Researcher: The target is a thioredoxin domain-containing protein from Burkholderiales, possibly just one domain of it.

Target sequence: MMITRRHWIASLLLPAMPVPGKTPTFASNFEGAMLQDQEGRPFRLAALAGKSILYNFVYTGCSTVCPMQTRVLAEVQQGLAAKVRDQVHFVSVSLDPRNDSPMVLKAFALRMGADLAHWSFVTGRPSDIERVADQLRLFKATPEARRPDDHATSLWLADREGRLIQRYPGNPPDPARLVSELTQLQTLALPR

Starting nanobody: QVQLVESGGGSVQAGGSLRLSCVASGDISSIYTMGWFRQAPGKEREGVAALKTDDGTTYYADSVKGRFTVSLDNAKNTVYLQMNSLKPEDTALYYCAATQLSLTYPLEPRLYRYWGQGTQVTVSA

Folding the sequences together gives this model.
Amino acid sequence: MMITRRHWIASLLLPAMPVPGKTPTFASNFEGAMLQDQEGRPFRLAALAGKSILYNFVYTGCSTVCPMQTRVLAEVQQGLAAKVRDQVHFVSVSLDPRNDSPMVLKAFALRMGADLAHWSFVTGRPSDIERVADQLRLFKATPEARRPDDHATSLWLADREGRLIQRYPGNPPDPARLVSELTQLQTLALPR
Amino acid sequence: QVQLVESGGGSVQAGGSLRLSCVASGDISSIYTMGWFRQAPGKEREGVAALKTDDGTTYYADSVKGRFTVSLDNAKNTVYLQMNSLKPEDTALYYCAATQLSLTYPLEPRLYRYWGQGTQVTVSA
């Protein structure tokens, strides 16, 4: 059974093999997910085509880290020049979709000072969120032992084509670094 | 603004060694990632080695691990690429690159703002 041993090893190292002629993106982790935004509308990442996207993962029941992280990100958003804000969209995805309804997410976003013209707060089916969390390895614990408040706090930056290009610390975020690096991305010679 | 000048390229037989140098000048205090890239005729530019200037963390392409070493001399503002056990497939134009970003993926070229003109490395069989 030598072939099965090699296939087992490859399967353990890679959660999914790329399709020939298709480059996987960070956005591909959301394929097949039925998501909705804080207005209760279907949310599609394709509607953000042409923008860089800064992702984080939240739940509104968190007492300290998620409110702090979201407030710092709102300060980052306000610190960006208008040109940069037009080119960067923030996407906060709930890890507690059973409790984080669109209305709950909107109330949370507004309390934290988010500008919802350039920031989407997203929820979806619990099974879809769990799959995304697994693919991104957001939790240390097994699915059965998971709690929403023990997830990774990283921030992920995807480029205009959805490729992951940067990952930032999120507990706490560094607002000066984020403003500086998001601004510098405006001036890099990348295809628009 | 930052200027990068490579040197140390040349011709060598397979199994030989070369050391490339990249001298950085200008507004270099804000540079957080520096890297070495190469481009062979008819191929895309690829990352070879990189380092973070704040903590010295290094990164290598699989094809050069154990043979190449990247290092930084802060006193001279110079990044080196020590290339040992050279192979004909290492033949390429080698570029030094730098960015103000602390790159998560330092072997990807697209976020590097500053580039040198390149130095040729030729490895004969």

How does the nanobody sit?

Modeller: Every structure and binding outcome here is computed, and none is measured. Numbering runs sequentially along each chain, with no antibody scheme. The binder's CDR3 loop lies against a target strand, Ile165 to Arg167, a helical face that includes Glu181, Gln184 and Leu185, and nearby loops. Each design is compared with the parent, the leading design at that point.

Researcher: Take binder Ser102 to Asn, Leu103 to Pro and Arg113 to Pro. Ser102's backbone hydrogen-bonds to target Gln166, Arg177 and Glu181, Leu103 grazes Gln166, and Arg113 hydrogen-bonds to Thr187 and touches Leu188.

Modeller: The combination is predicted to be damaging, with no reliable placement on the target. Prolines restrict the backbone and may distort the loop, but no single mutation can be blamed.

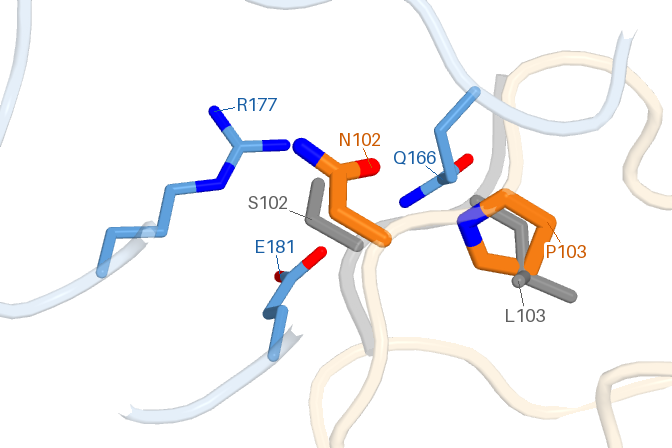
Ser102 to Asn and Leu103 to Pro, laid onto the parent's pose by target Gln166, Arg177 and Glu181, with old side chains gray, new ones orange and target residues blue. Throughout, dashed lines are the polar contacts of just the one model drawn; the text counts only contacts that most of the models share.

Researcher: What about binder Tyr105 to Phe? The tyrosine rests against target Leu164 and Ile165.

Modeller: That is predicted to be advantageous, and it becomes the parent. Phe keeps those contacts, while the pose shifts and binder Arg110 stops packing against target Arg163. This greasy patch probably prefers a ring without a polar hydroxyl.

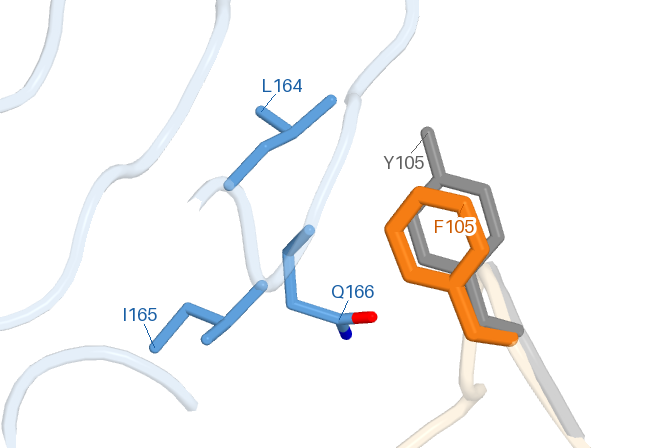
Tyr105 to Phe beside target Leu164, Ile165 and Gln166, with the old binder laid onto the new pose.

Researcher: Consider binder Ser102 to Leu, Thr104 to Asp and Pro109 to Asp. Ser102 makes its backbone bonds, Thr104 hydrogen-bonds to target Gln166 and the backbone of Arg167, and Pro109 has no lasting contact.

Modeller: Together they are predicted to be severely damaging, leaving no dependable pose. Added bulk and charge may upset the hydrogen bonding along the strand, though their effects can't be separated.

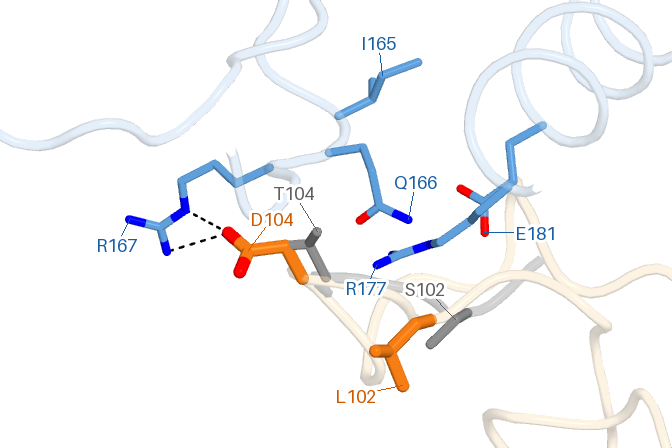
Thr104 to Asp and Ser102 to Leu near target Gln166, Arg167, Arg177 and Glu181.

Researcher: And binder Leu101 to Asn? The leucine nestles against target Glu181, Gln184 and Leu185.

Modeller: Heavy damage is predicted, and the docking becomes uncertain. Asn is similar in size but polar, so it probably suits a surface of leucine and side-chain carbons poorly.

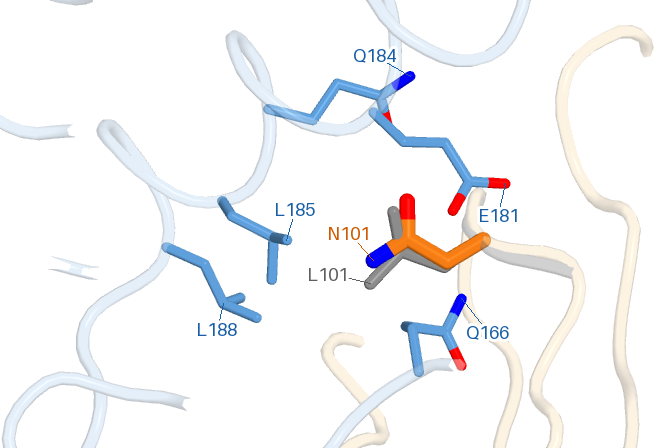
Leu101 to Asn, laid onto the parent's pose by target Glu181, Gln184 and Leu185.

Researcher: What does binder Leu103 to Pro do alone, where the leucine only brushes target Gln166?

Modeller: It is predicted to be very damaging, with no trustworthy pose. So light a contact hardly explains that. Proline may bend the backbone between the hydrogen-bonding Ser102 and Thr104.

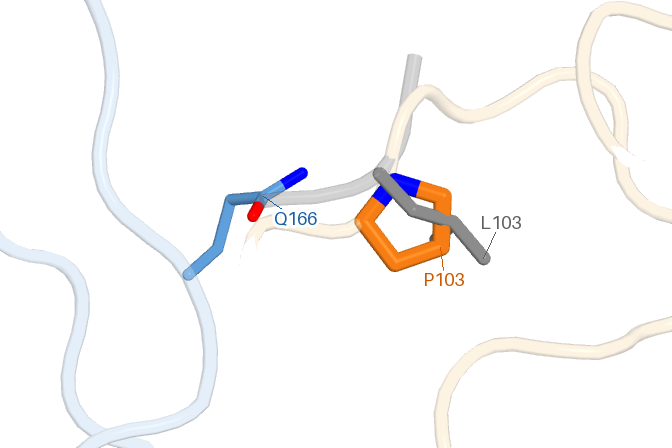
Leu103 to Pro near target Gln166.

Researcher: How about binder Leu101 to Phe, at the site lined by target Glu181, Gln184 and Leu185?

Modeller: It is predicted to be tolerated, about level with the parent, which stays. Phe touches the same residues. Binder Arg110 gains contact with target Pro191, Leu111 trades Leu185 for Gln166, and Arg113 hydrogen-bonds to the backbone of Gln184. The site seems to accept a larger hydrophobe without rewarding it.

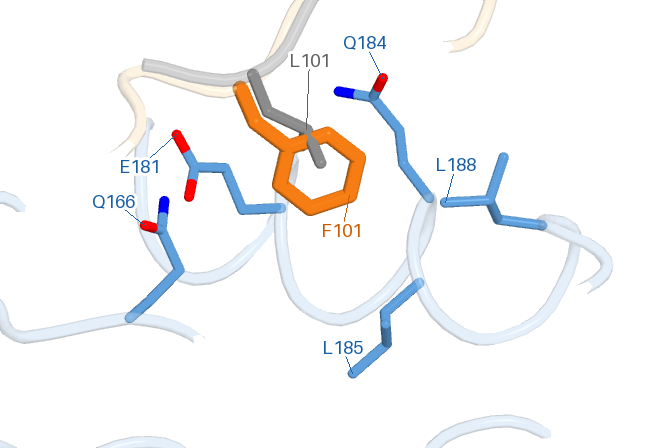
Leu101 to Phe among target Gln166, Glu181, Gln184, Leu185 and Leu188.

Researcher: Take binder Leu103 to Phe, again replacing that glancing contact with target Gln166.

Modeller: This is predicted to be strongly damaging, and no clear pose emerges. Since both Pro and Phe fare badly, leucine's particular shape may support the loop's conformation.

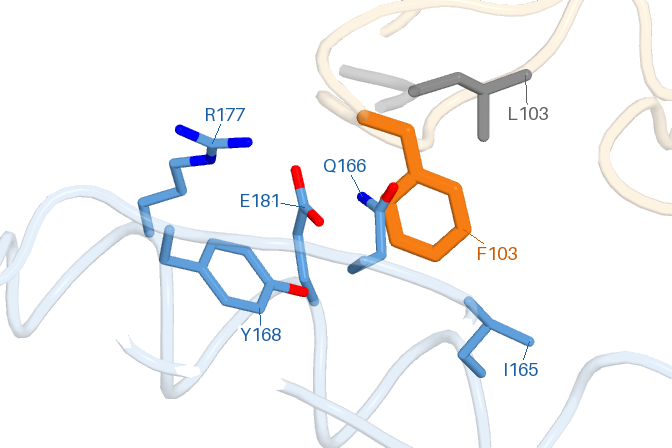
Leu103 to Phe, laid onto the parent's pose near target Gln166, Tyr168, Arg177 and Glu181.

Researcher: Suppose we combine binder Leu101 to Gly, Leu103 to Phe and Phe105 to Leu. The old residues meet the target helix, Gln166, and the Leu164 and Ile165 patch, respectively.

Modeller: The set is predicted to be badly damaging, without a convincing placement. Leu103 to Phe does that alone, so we learn little about the other mutations.

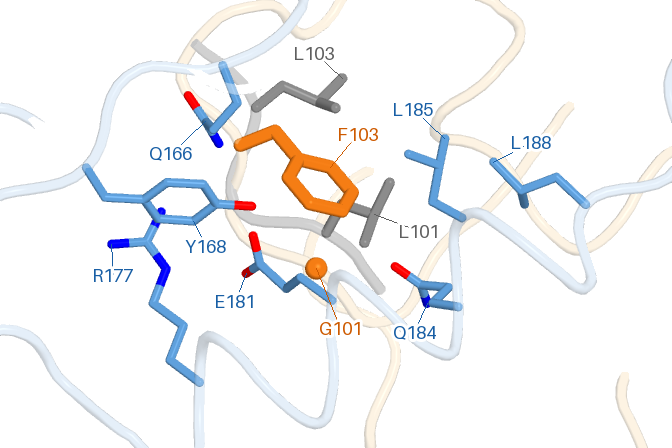
Leu101 to Gly and Leu103 to Phe near target Gln166, Glu181, Gln184 and Leu185.

Researcher: What about binder Leu101 to Ile, where the leucine lies against target Glu181, Gln184 and Leu185?

Modeller: The swap is predicted to be advantageous and gives a new parent. Ile keeps those partners, the pose shifts, and binder Arg113 hydrogen-bonds to the backbone of target Gln184. The Phe variant gains that bond too without improving, so a better fit from Ile's branching near the backbone is the likelier reason.

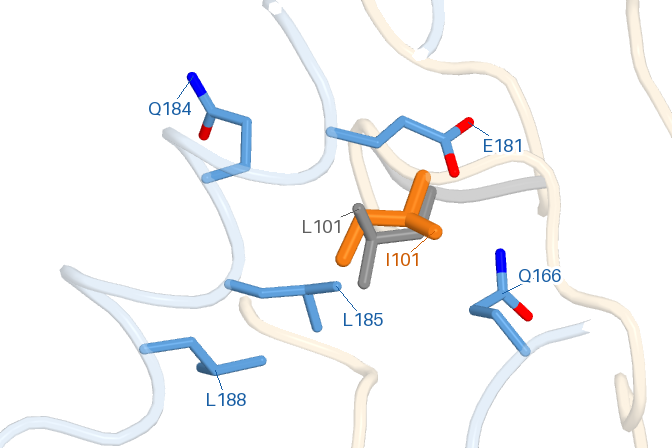
Leu101 to Ile among target Gln166, Glu181, Gln184, Leu185 and Leu188.

Researcher: Consider binder Ile28 to Thr, Gln100 to Gly and Leu111 to Met. Ile28, in CDR1, has no lasting contact, Gln100 leans on target Gln184, and Leu111 touches Leu185 and Leu188.

Modeller: This design is predicted to be advantageous, and all its mutations carry forward into the parent. The pose shifts. Gly100 makes a backbone hydrogen bond to target Gln184, Met111 lies against Ile165, Gln166 and Leu185, and Thr28 stays out of contact. Glycine may allow a closer approach, and flexible methionine may bridge strand and helix, but the credit can't be divided.

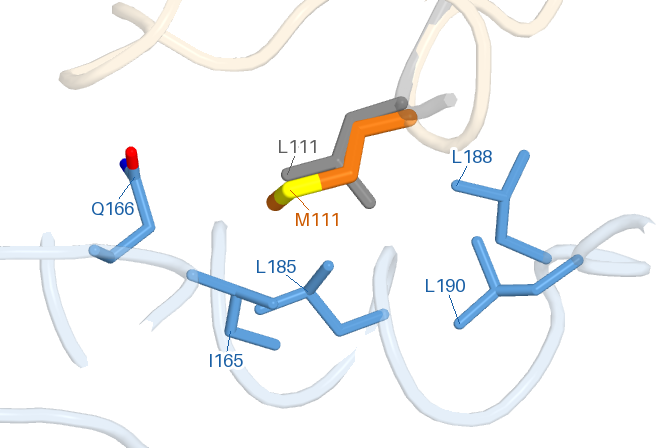
Leu111 to Met among target Ile165, Gln166, Leu185, Leu188 and Leu190.

Researcher: And binder Gly100 to Trp? The glycine's backbone bonds to target Gln184.

Modeller: Severe damage is predicted, with the binding position left unresolved. Earlier parents carry Gln here, so a side chain is possible, but Trp is probably too bulky or restricts the backbone.

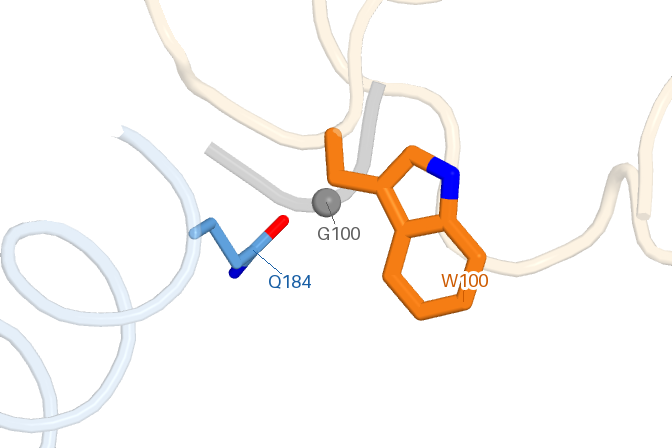
Gly100 to Trp beside target Gln184.

Researcher: Take binder Ile31 to Val, Leu107 to Thr and Pro109 to Glu. None of the old residues touches the target consistently.

Modeller: They are predicted to be highly damaging together, and no reliable pose remains. The contacts don't explain it. The loops may lose internal support.

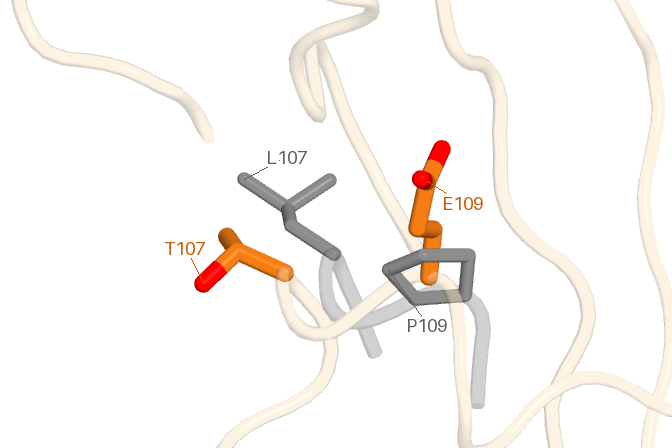
Pro109 to Glu and Leu107 to Thr, with no target residue near enough to draw.

Researcher: How does binder Phe105 to His fare? The phenylalanine covers target Leu164 and Ile165.

Modeller: It is predicted to be very damaging, with no credible docking. His keeps a ring, but a smaller, more polar one. The order of Phe, then Tyr, then His suggests that this patch rewards hydrophobicity.

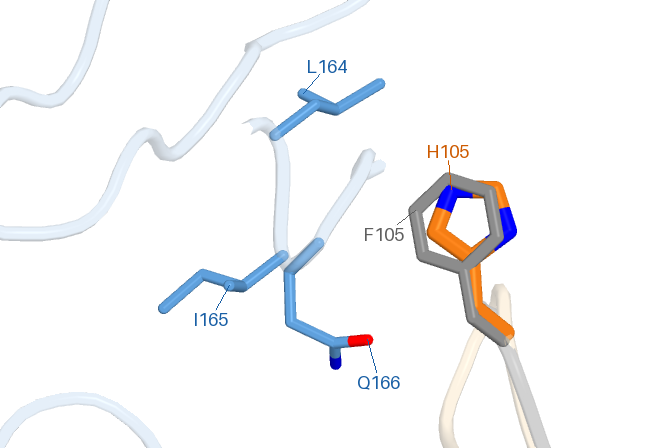
Phe105 to His, laid onto the parent's pose by target Leu164, Ile165 and Gln166.

Researcher: What about binder Pro109 to Glu alone, where the proline has no steady target partner?

Modeller: The mutation is predicted to be tolerated, leaving things much as they are, and isn't kept. Glu also stays clear of the target. The earlier loss therefore probably involves Ile31 to Val or Leu107 to Thr, alone or in combination.

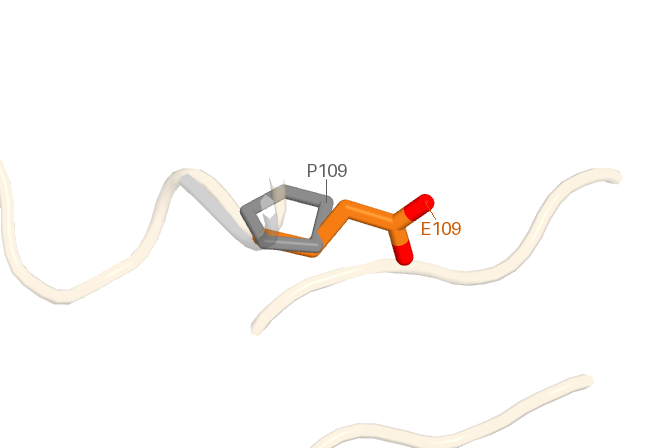
Pro109 to Glu, with no target residue close enough to show.

Researcher: And binder Met34 to Phe, a CDR1 position without lasting target contact?

Modeller: That is predicted to be tolerated, with no real gain, so the parent stands. Phe makes no steady contact either, and the nanobody apparently accommodates the ring.

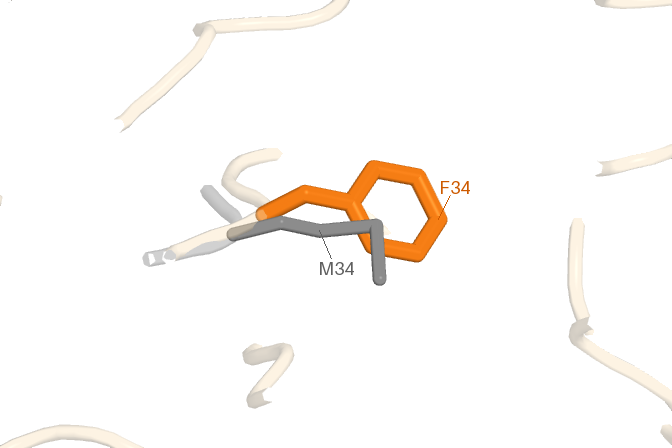
Met34 to Phe, with no target residue within drawing range.

Researcher: Which design comes out best overall?

Modeller: The one carrying Ile28 to Thr, Gln100 to Gly, Leu101 to Ile, Tyr105 to Phe and Leu111 to Met. It is predicted to be far better than the start, with a well-defined interface.

Final sequence: QVQLVESGGGSVQAGGSLRLSCVASGDTSSIYTMGWFRQAPGKEREGVAALKTDDGTTYYADSVKGRFTVSLDNAKNTVYLQMNSLKPEDTALYYCAATGISLTFPLEPRMYRYWGQGTQVTVSA

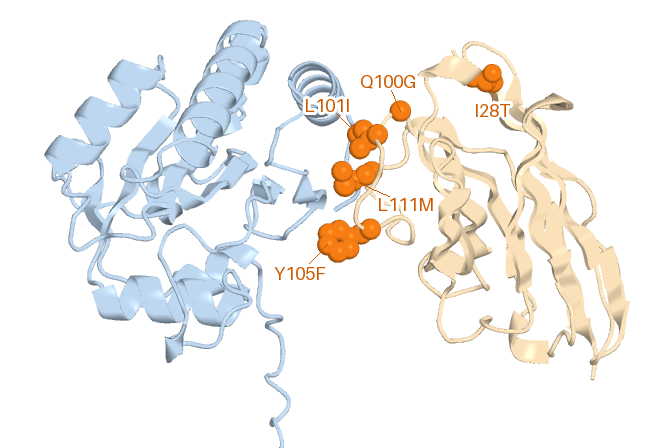
The whole final complex, with the target pale blue, the binder pale orange and side chains that differ from the start as orange spheres.

Researcher: So what does this target want from a binder?

Modeller: The predictions favor a CDR3 with hydrophobic side chains flanking a hydrogen-bonded centre. Binder position 101 needs a hydrophobe against target Glu181, Gln184 and Leu185, with Ile the best of those tried. Position 105 prefers Phe against Leu164 and Ile165. Between them, Ser102 and Thr104 bond to target Gln166, Arg167, Arg177 and Glu181, and Leu103 is worth keeping despite its light contact.

Binder Gly100 and Met111 are favored as part of a joint change. Arg110 retains a salt bridge to target Asp159, despite the like charge of nearby Arg163, and Arg113 rests against Leu188.

The predictions argue against polar residues such as Asn at binder position 101 or His at 105, Pro or Phe at 103, and Trp at 100. Glu at 109 and Phe at 34 make little difference, but Ile31 and Leu107 deserve caution even though they lie off the interface.